Interviewer: This site sets greasy helix side chains beside a strand with polar backbone groups and charged neighbours. How does a binder cover the first without leaving the others unpaired? The target is a response regulator receiver domain-containing protein from Dyadobacter, and the binder is a nanobody.

Target: MKIPPFEVAIVDDNALVRHATRYMLSNNNINIAFEAENGQDCIEKMQQSSQKPDIIVLDMEMPIMTGFQAAVILKKNWPLTKIIAFSGRDDSESIRDILAAGADFFLSKHSEPAAFISLVRSASGLV

Starting nanobody: QVQLVESGGGSVQAGGSLRLSCAASGSTSDIIFMAWFRQAPGKGREGVAVIAGRAQYRDAVKGRFTISQDNAKNTLYLQMNSLKPEDTAMYYCAAVGSGDVYAVGLPPELYQYWGQGTQVTVSS

In silico complex, binder last:
């Protein structure tokens, strides 16, 4: 019996980070729902999609609409979608602020690839 | 150096409630966040709930379990309501200290400190 598929959206303004994230997910057989370049782009794609992603990997510092602003909107409108905040700011205060904004989990941009994949799979509920 | 000691486990019939406690001692000012894990026989250790700013839960326990913490007493709690036989497991308290935070979530490999566990058994 196959593990039920789940889908991940990647939201980050940095094209190199999006590429690296896409590569890691694909190499681990994790489907990608969409990619977005900022919070506004993410919200528009969520509104247009008939099937919502299970997880959004959300950069916290983006132009146009920050990850903090996006997390509030996403949690209000699509509360079943899990949000993994993805941030280079990983001090204790930043982590607490990020989670308080509505992110379900946190991942440092300094993390090892194994931690990234483990967190994504855990967040999907398929661990 | 942080030491974690769980208590409050026991046997209960399905539909019942239990409250687990985890007392932290030692270098407790170094703790960044804490979580509850569980392990059923022959299975891997799985995250149940984590508290770091907000509480986060695995889907299977959401709405039934509540994680909370009393910082003045360095104590973590897990209130478990509407217990099911599937909740039968050894329950562990876990923590992450300062200087090693790369993720906050339910994977057990994120955690540095572990208690000895307390058994919860839920009968039909």
């Amino acid at each position: 019996m196959k593990i039920p598929p789940f889908e991940v959206a990647i939201v980050d303004d940095n094209a190199l980070v999006r590429h690296a994230t896409r590569y890691m997910l694909s190499n681990n057989n994790i489907n990608i729902a969409f990619e977005a370049e900022n919070g506004q782009d993410c919200i528009e794609k969520m509104q247009q999609s008939s099937q919502k992603p299970d997880i959004i990997v959300l950069d916290m510092e983006m132009p146009i609409m920050t990850g903090f602003q996006a997390a509030v909107i996403l949690k209000k409108n699509w509360p079943l979608t899990k949000i993994i905040a993805f941030s280079g700011r990983d001090d204790s205060e930043s982590i607490r602020d990020i989670l308080a904004a509505g992110a379900d989990f946190f991942l440092s941009k300094h993390s090892e690839p194994a931690a990234f994949i483990s967190l994504v799979r855990s967040a999907s509920g398929l661990v | 150096q942080v030491q974690l000691v769980e208590s409050g486990g026991g046997s209960v019939q399905a539909g019942g409630s239990l409250r687990l406690s985890c007392a932290a001692s030692g270098s407790t000012s170094d703790i960044i966040f804490m979580a509850w894990f569980r392990q059923a026989p022959g299975k891997g250790r799985e995250g149940v709930a984590v508290i770091a700013g907000r509480a986060q839960y695995r889907d299977a326990v959401k709405g039934r379990f509540t994680i909370s913490q009393d910082n003045a007493k360095n104590t973590l709690y897990l209130q478990m309501n509407s217990l099911k036989p599937e909740d039968t497991a050894m329950y562990y308290c876990a923590a992450v200290g300062s200087g090693d935070v790369y993720a906050v979530g339910l994977p057990p490999e994120l955690y540095q400190y572990w208690g000895q566990g307390t058994q919860v058994t839920v009968s039909s």

Designer: The starting design pairs its CDR3 loop with that strand, while CDR2 lies alongside. All structures and binding effects here are computed by a model, not measured. Numbering is sequential, with no antibody scheme.

Interviewer: Take Ala52Tyr/Tyr102Pro/Gly105Glu/Glu109Leu. Binder Ala52 and Gly105 graze the target, Tyr102 pairs backbones with target Ser108, and Glu109 hydrogen-bonds to target Ser118. Would you expect this to destabilise the complex?

Designer: Yes, it is likely destabilised greatly, and no reliable pose emerges. Proline lacks the amide hydrogen used in strand pairing, which may contribute, but no substitution is isolated.

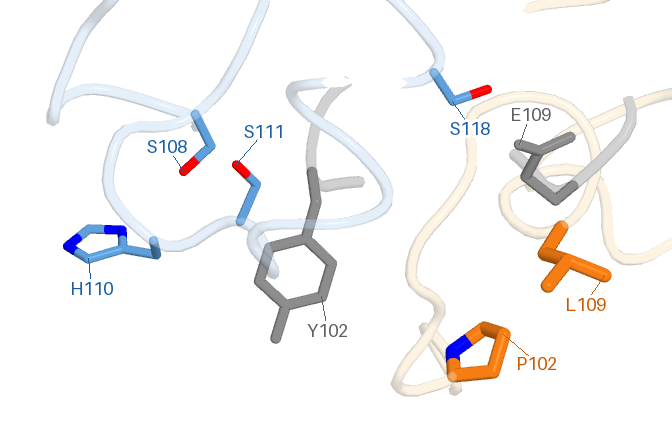
Tyr102Pro/Glu109Leu on the parent's pose near target Ser108 and Ser118, with old side chains gray, new ones orange and target residues blue. In every panel, a dashed line is a polar contact in that particular model; the text goes by what most predictions agree on, which may be fewer bonds.

Interviewer: In Ile32Thr/Ala52Ile/Gly105Arg/Leu106Met, binder Ile32 starts against target Ser92, and the others make glancing contacts. What should happen to binding strength?

Designer: It probably weakens, and the pose is uncertain. Arginine might not fit where glycine sits near target Phe105 and Leu119.

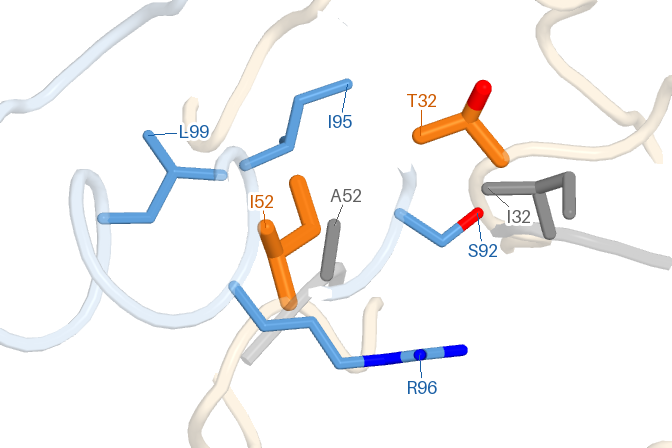
Ile32Thr/Ala52Ile with target Ser92, Ile95 and Leu99.

Interviewer: Arg54Gly/Tyr102Pro/Val104Ile/Gly105Lys also alters binder Arg54, bonded to the target's Gly102 backbone, and Val104, paired with target Phe106. In short, what is the expected effect?

Designer: It is expected to diminish binding sharply, so the starting design remains the parent. There is no dependable pose to explain why, though proline at 102 and a long side chain at 105 are suspects again.

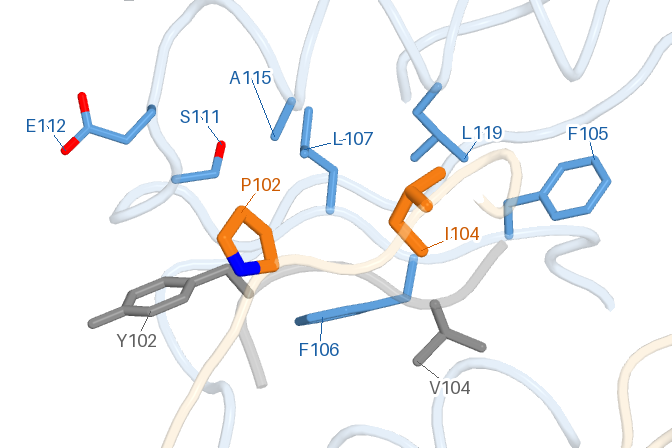
Val104Ile/Tyr102Pro on the parent's pose near target Phe106 and Ser111.

Interviewer: In CDR2, Ala52 brushes target Leu99, and Gln56 rests on target Asp104 and Phe105. Does the Ala52Ile/Gln56Trp mutant hold on more tightly?

Designer: Seemingly yes, by a large predicted margin, and it becomes the parent. Ile52 meets target Leu99 and Phe105, while Trp56 spans target Lys82, Asp104, Phe105, Leu126 and Val127. Binder Tyr57 and Asp59 gain backbone bonds to target Val127 and Gly125, although Arg54 loses its bond and Ile32 leaves target Ser92. Together, the larger side chains plausibly bury more hydrophobic surface and secure the target's C-terminal tail.

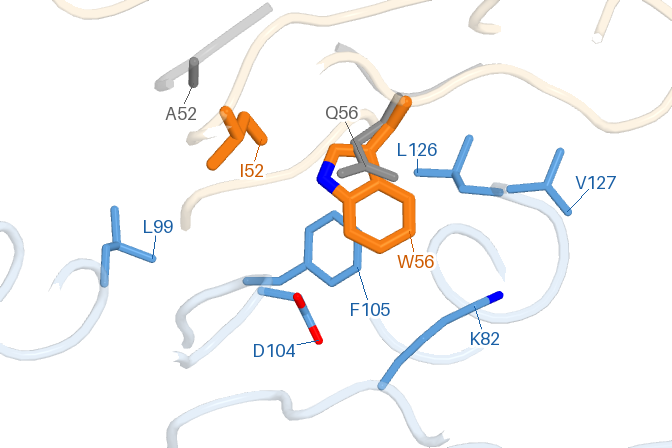
Gln56Trp/Ala52Ile, with the old binder laid onto the new pose, near target Leu99, Phe105 and Leu126.

Interviewer: Binder Tyr102, in CDR3, lies against target Ser108 and pairs with its backbone. What would you expect from Tyr102Met alone?

Designer: Expect much weaker binding. Methionine keeps the backbone bond but leans toward target His110 and Ser111. That suggests the tyrosine side chain supplies something in this parent, perhaps rigid packing, that a flexible chain does not.

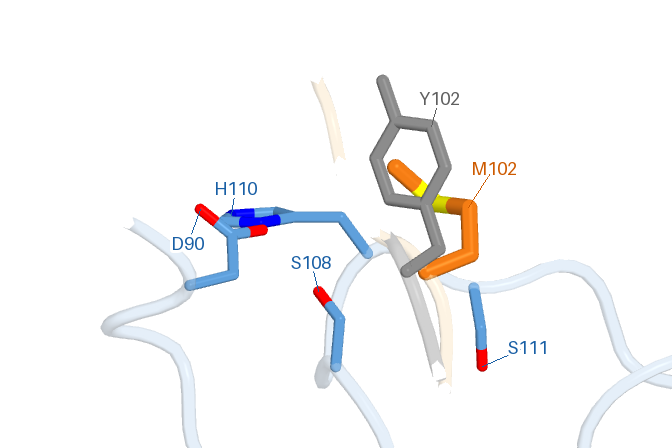
Tyr102Met with target Ser108, His110 and Ser111.

Interviewer: Ile52Ala/Gly53Asn/Trp56Gln/Leu106Ile reverts both residues covering target Phe105. Binder Gly53 has no steady partner, and Leu106 touches target Leu126. Would this destabilise the complex?

Designer: Yes, likely by a lot. Asn53 bonds to the target's Gly102 backbone and Ile106 reaches target Ser122, but Gln56 no longer covers the tail, and binder Asp59 loses its backbone bond. The new contacts apparently cannot replace the lost packing.

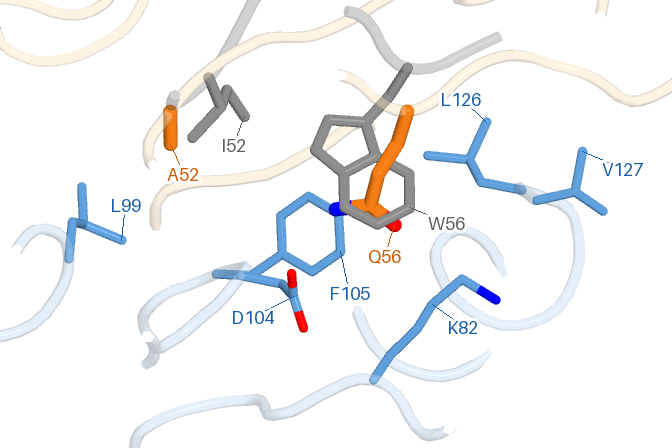
Trp56Gln/Ile52Ala with target Leu99, Phe105 and Val127.

Interviewer: Binder Arg54 now only skims target Val127, while Tyr102 sits on target Ser108. What might Arg54Asn/Tyr102Ile do to binding strength?

Designer: Probably weaken it greatly. Asn54 finds no lasting partner, and Ile102 keeps the backbone bond while touching target Ser111. The pose shifts, taking Ile52 off target Phe105 and Trp56 off target Lys82 and Leu126, so some of the cost may arise away from the substitutions.

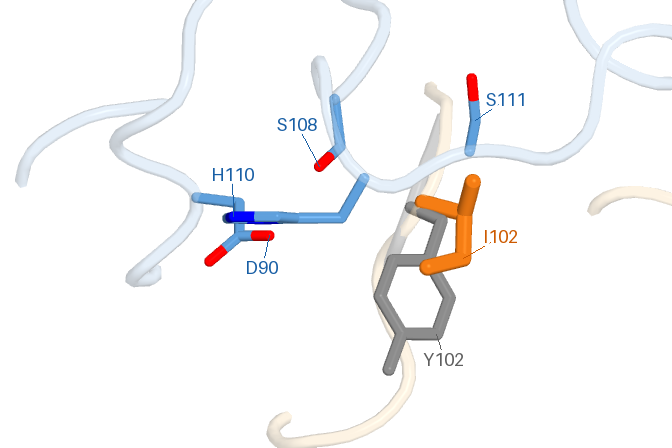
Tyr102Ile with target Ser108 and Ser111.

Interviewer: Arg54Phe/Tyr57Gln/Asp59Lys/Val104Gly changes that arginine and the backbone partners of target Val127, Gly125 and Phe106. What is the expected effect?

Designer: It is expected to diminish binding severely, with no trustworthy pose. Glycine removes valine's packing and could loosen the paired strand, though the other substitutions may matter too.

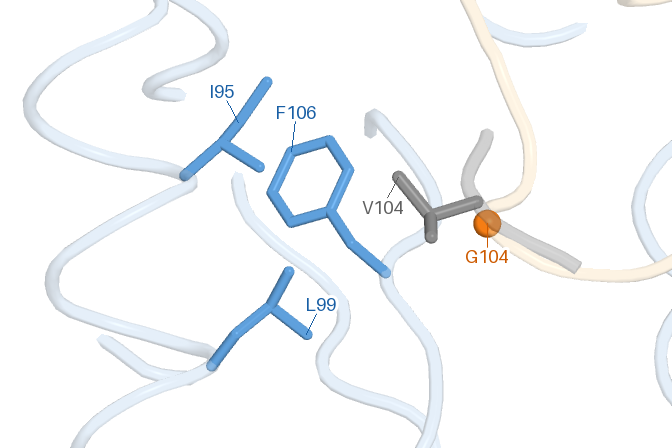
Val104Gly with target Ile95, Leu99 and Phe106.

Interviewer: Binder Gly53, in CDR2, makes no lasting contact. Does Gly53Asn alone grip more tightly?

Designer: Seemingly yes, the predicted grip improves, making this the parent. Asn53 rests against target Leu99 and hydrogen-bonds to its backbone, and binder Val104 regains contact with that leucine. A short amide seems suited to the exposed backbone here, a benefit presumably masked in the earlier combination.

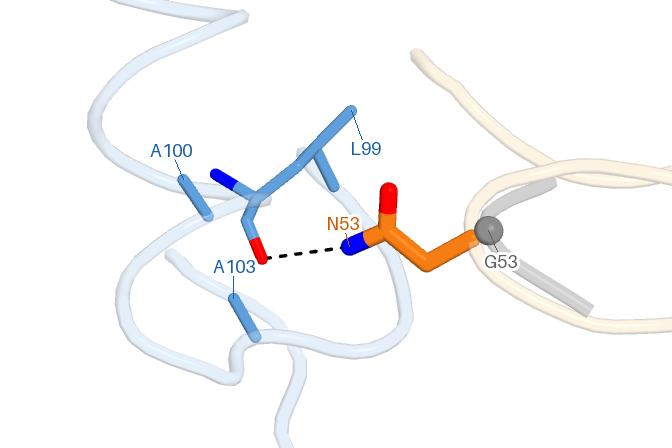
Gly53Asn with target Leu99, Ala100 and Ala103.

Interviewer: Binder Ile52 touches target Leu99 and Phe105, and Val104 touches target Leu99 and Phe106. What would you expect from Ile52Met/Val104Ile?

Designer: Expect far weaker binding. Met52 keeps the same partners, Ile104 trades target Leu99 for Ile95, and binder Asp59 loses its backbone bond. The fit may depend on shape as well as greasiness, though these modest changes hardly explain so large a drop.

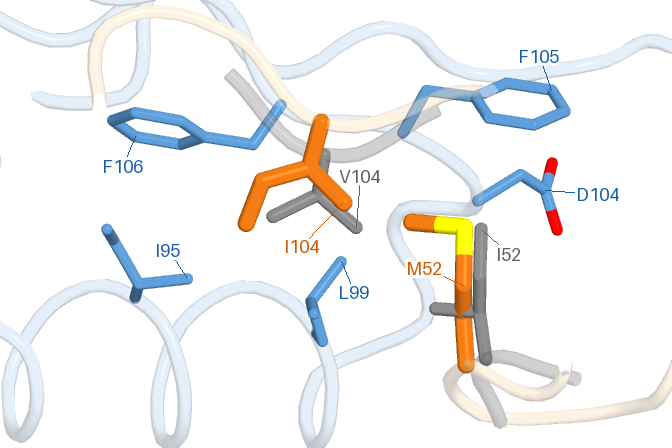
Val104Ile/Ile52Met with target Ile95, Leu99 and Phe105.

Interviewer: Binder Leu106, in CDR3, leans on target Leu126. Would Leu106Tyr destabilise the complex?

Designer: Yes, it is likely destabilised considerably. Tyrosine touches both target Ser122 and Leu126, but binder Asn53 and Val104 lose hold of target Leu99. The bulkier ring may lever the binder off that helix.

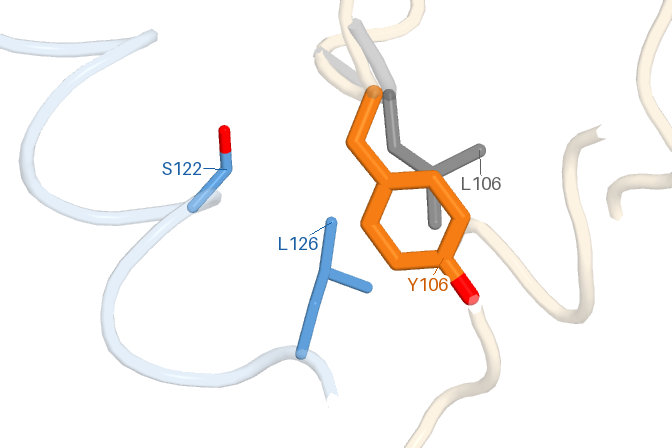
Leu106Tyr with target Ser122 and Leu126.

Interviewer: Ile52Thr/Trp56Met/Arg58Gln/Leu106Met changes the pair on target Phe105, plus binder Arg58, which grazes the tail, and Leu106, on target Leu126. What should that do to binding?

Designer: Probably weaken it. Thr52 bonds to the target's Asp104 backbone, while Gln58 and Met106 keep similar contacts. Met56 misses target Val127, and binder Asn53 and Asp59 lose their bonds. Thinner hydrophobic cover is a possible cause, despite new CDR1 bonds to target Arg96.

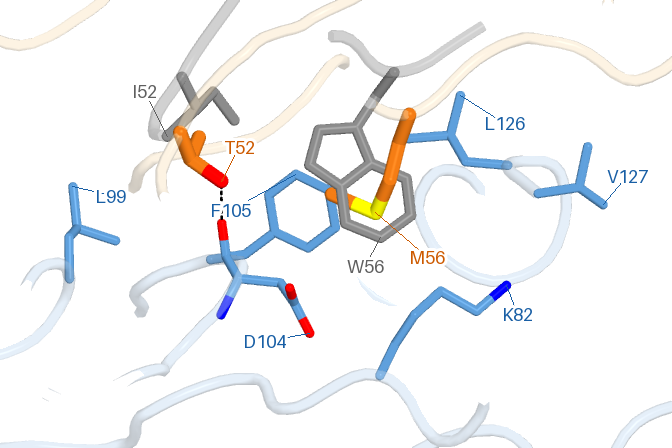
Trp56Met/Ile52Thr with target Asp104, Phe105 and Val127.

Interviewer: Ile52Ala/Trp56Gln/Val104Ala/Leu106Ile replaces side chains covering target Leu99, Phe105, Phe106 and Leu126. Briefly, what effect is expected?

Designer: Greatly diminished binding is expected, and the pose is unresolved. Shrinking three hydrophobic side chains at once probably leaves too little surface buried.

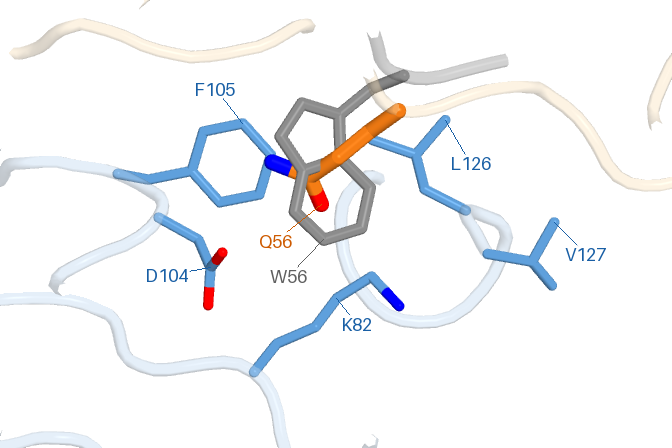
Trp56Gln with target Lys82, Phe105 and Leu126.

Interviewer: Tyr57Trp/Tyr102Met/Val104Leu/Leu106Ser alters the backbone partners of target Val127, Ser108 and Phe106, and the leucine on target Leu126. Does this mutant hold tighter?

Designer: Seemingly not; its predicted grip loosens drastically. Without a credible pose I can only infer that leucine fits poorly at 104, or that serine is too small and polar at 106.

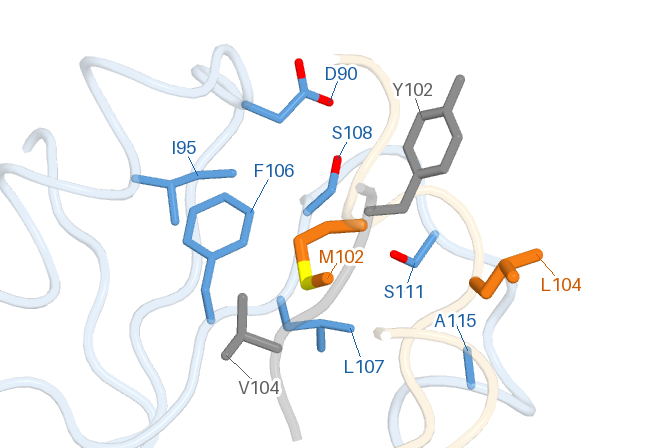
Tyr102Met/Val104Leu with target Ile95, Phe106 and Ser108.

Interviewer: In CDR3, Gly97 and Leu110 lack steady contacts, Tyr102 engages target Ser108 and Ser111, and Pro107 meets target Leu119 and Ser122. What would you expect from Gly97Ser/Tyr102Met/Pro107Phe/Leu110Ile?

Designer: Expect stronger binding, probably, and this becomes the parent. Phe107 stretches along target Ala115, Ser118, Leu119 and Ser122. Binder Leu106 gains a backbone bond to target Ser122, while Glu109 loses its bond to target Ser118. Met102 keeps the strand pairing, and Ser97 and Ile110 have no steady partners. Broader helix coverage may offset a methionine that is costly alone in an earlier parent, but phenylalanine's share is not isolated.

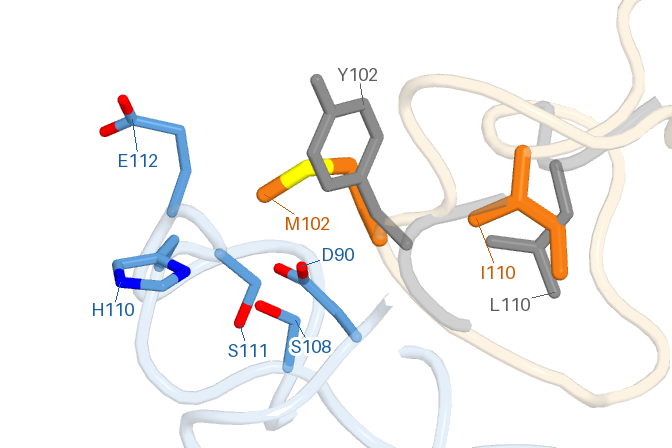
Tyr102Met/Leu110Ile with target Ser108, Ser111 and Glu112.

Interviewer: Binder Ile52 still covers target Leu99 and Phe105, and Tyr57 pairs with target Val127. Would Ile52Thr/Tyr57His destabilise the complex?

Designer: No, stability likely stays about the same, and the parent is kept. Thr52 retains target Phe105 and bonds to the target's Asp104 backbone, perhaps compensating for lost packing. His57 preserves the backbone pairing, which does not directly involve its side chain.

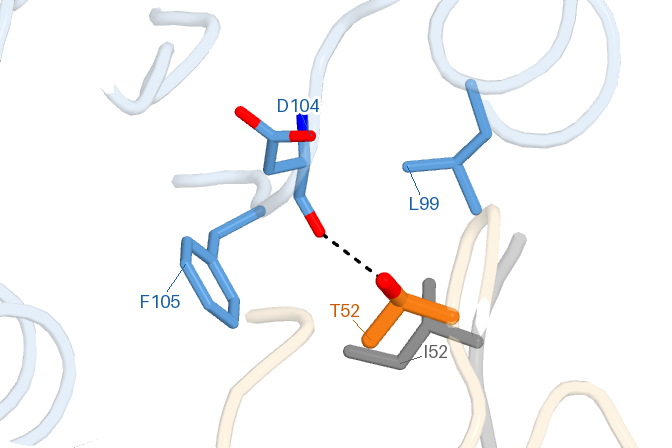
Ile52Thr with target Leu99, Asp104 and Phe105.

Interviewer: Which design comes out best overall?

Designer: The one carrying Ala52Ile/Gly53Asn/Gln56Trp/Gly97Ser/Tyr102Met/Pro107Phe/Leu110Ile, predicted to bind far better than the start. In its confidently modelled interface, Asn53 bonds to the backbone of target Ala103, and Arg54 to that of target Val127.

Its sequence: QVQLVESGGGSVQAGGSLRLSCAASGSTSDIIFMAWFRQAPGKGREGVAVIINRAWYRDAVKGRFTISQDNAKNTLYLQMNSLKPEDTAMYYCAAVSSGDVMAVGLFPEIYQYWGQGTQVTVSS

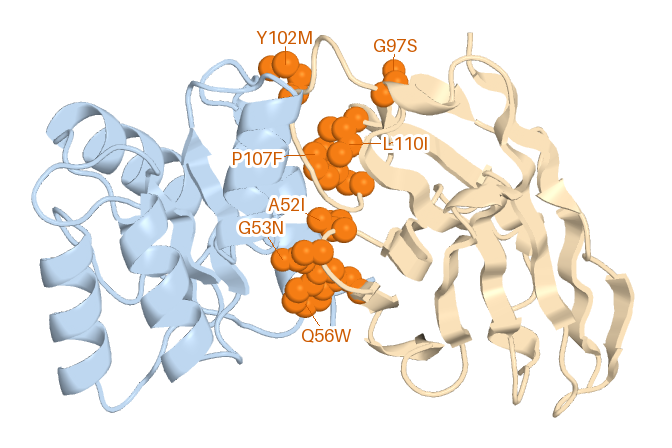
The final complex, with the target pale blue, the binder pale orange and side chains that differ from the start as orange spheres.

Interviewer: What does this target want from a binder?

Designer: The predictions favour backbone pairing in two places: binder 102 and 104 with target Ser108 and Phe106, and binder 57 and 59 with the target's tail. Around target Leu99 and Phe105, they favour tryptophan at 56 together with isoleucine at 52, where threonine also seems tolerable, and asparagine at 53 to meet exposed backbone. In CDR3 they prefer valine at 104, leucine at 106 and, within the combination tried, phenylalanine at 107 against the helix.

They disfavour tyrosine at 106 and shrinking 52 and 56 together. Every mutant with proline at 102, a long charged residue at 105 or a replacement for Val104 fares worse, though always alongside other substitutions. Tyr102 is best exchanged cautiously, since the predicted fate of methionine there depends on what accompanies it.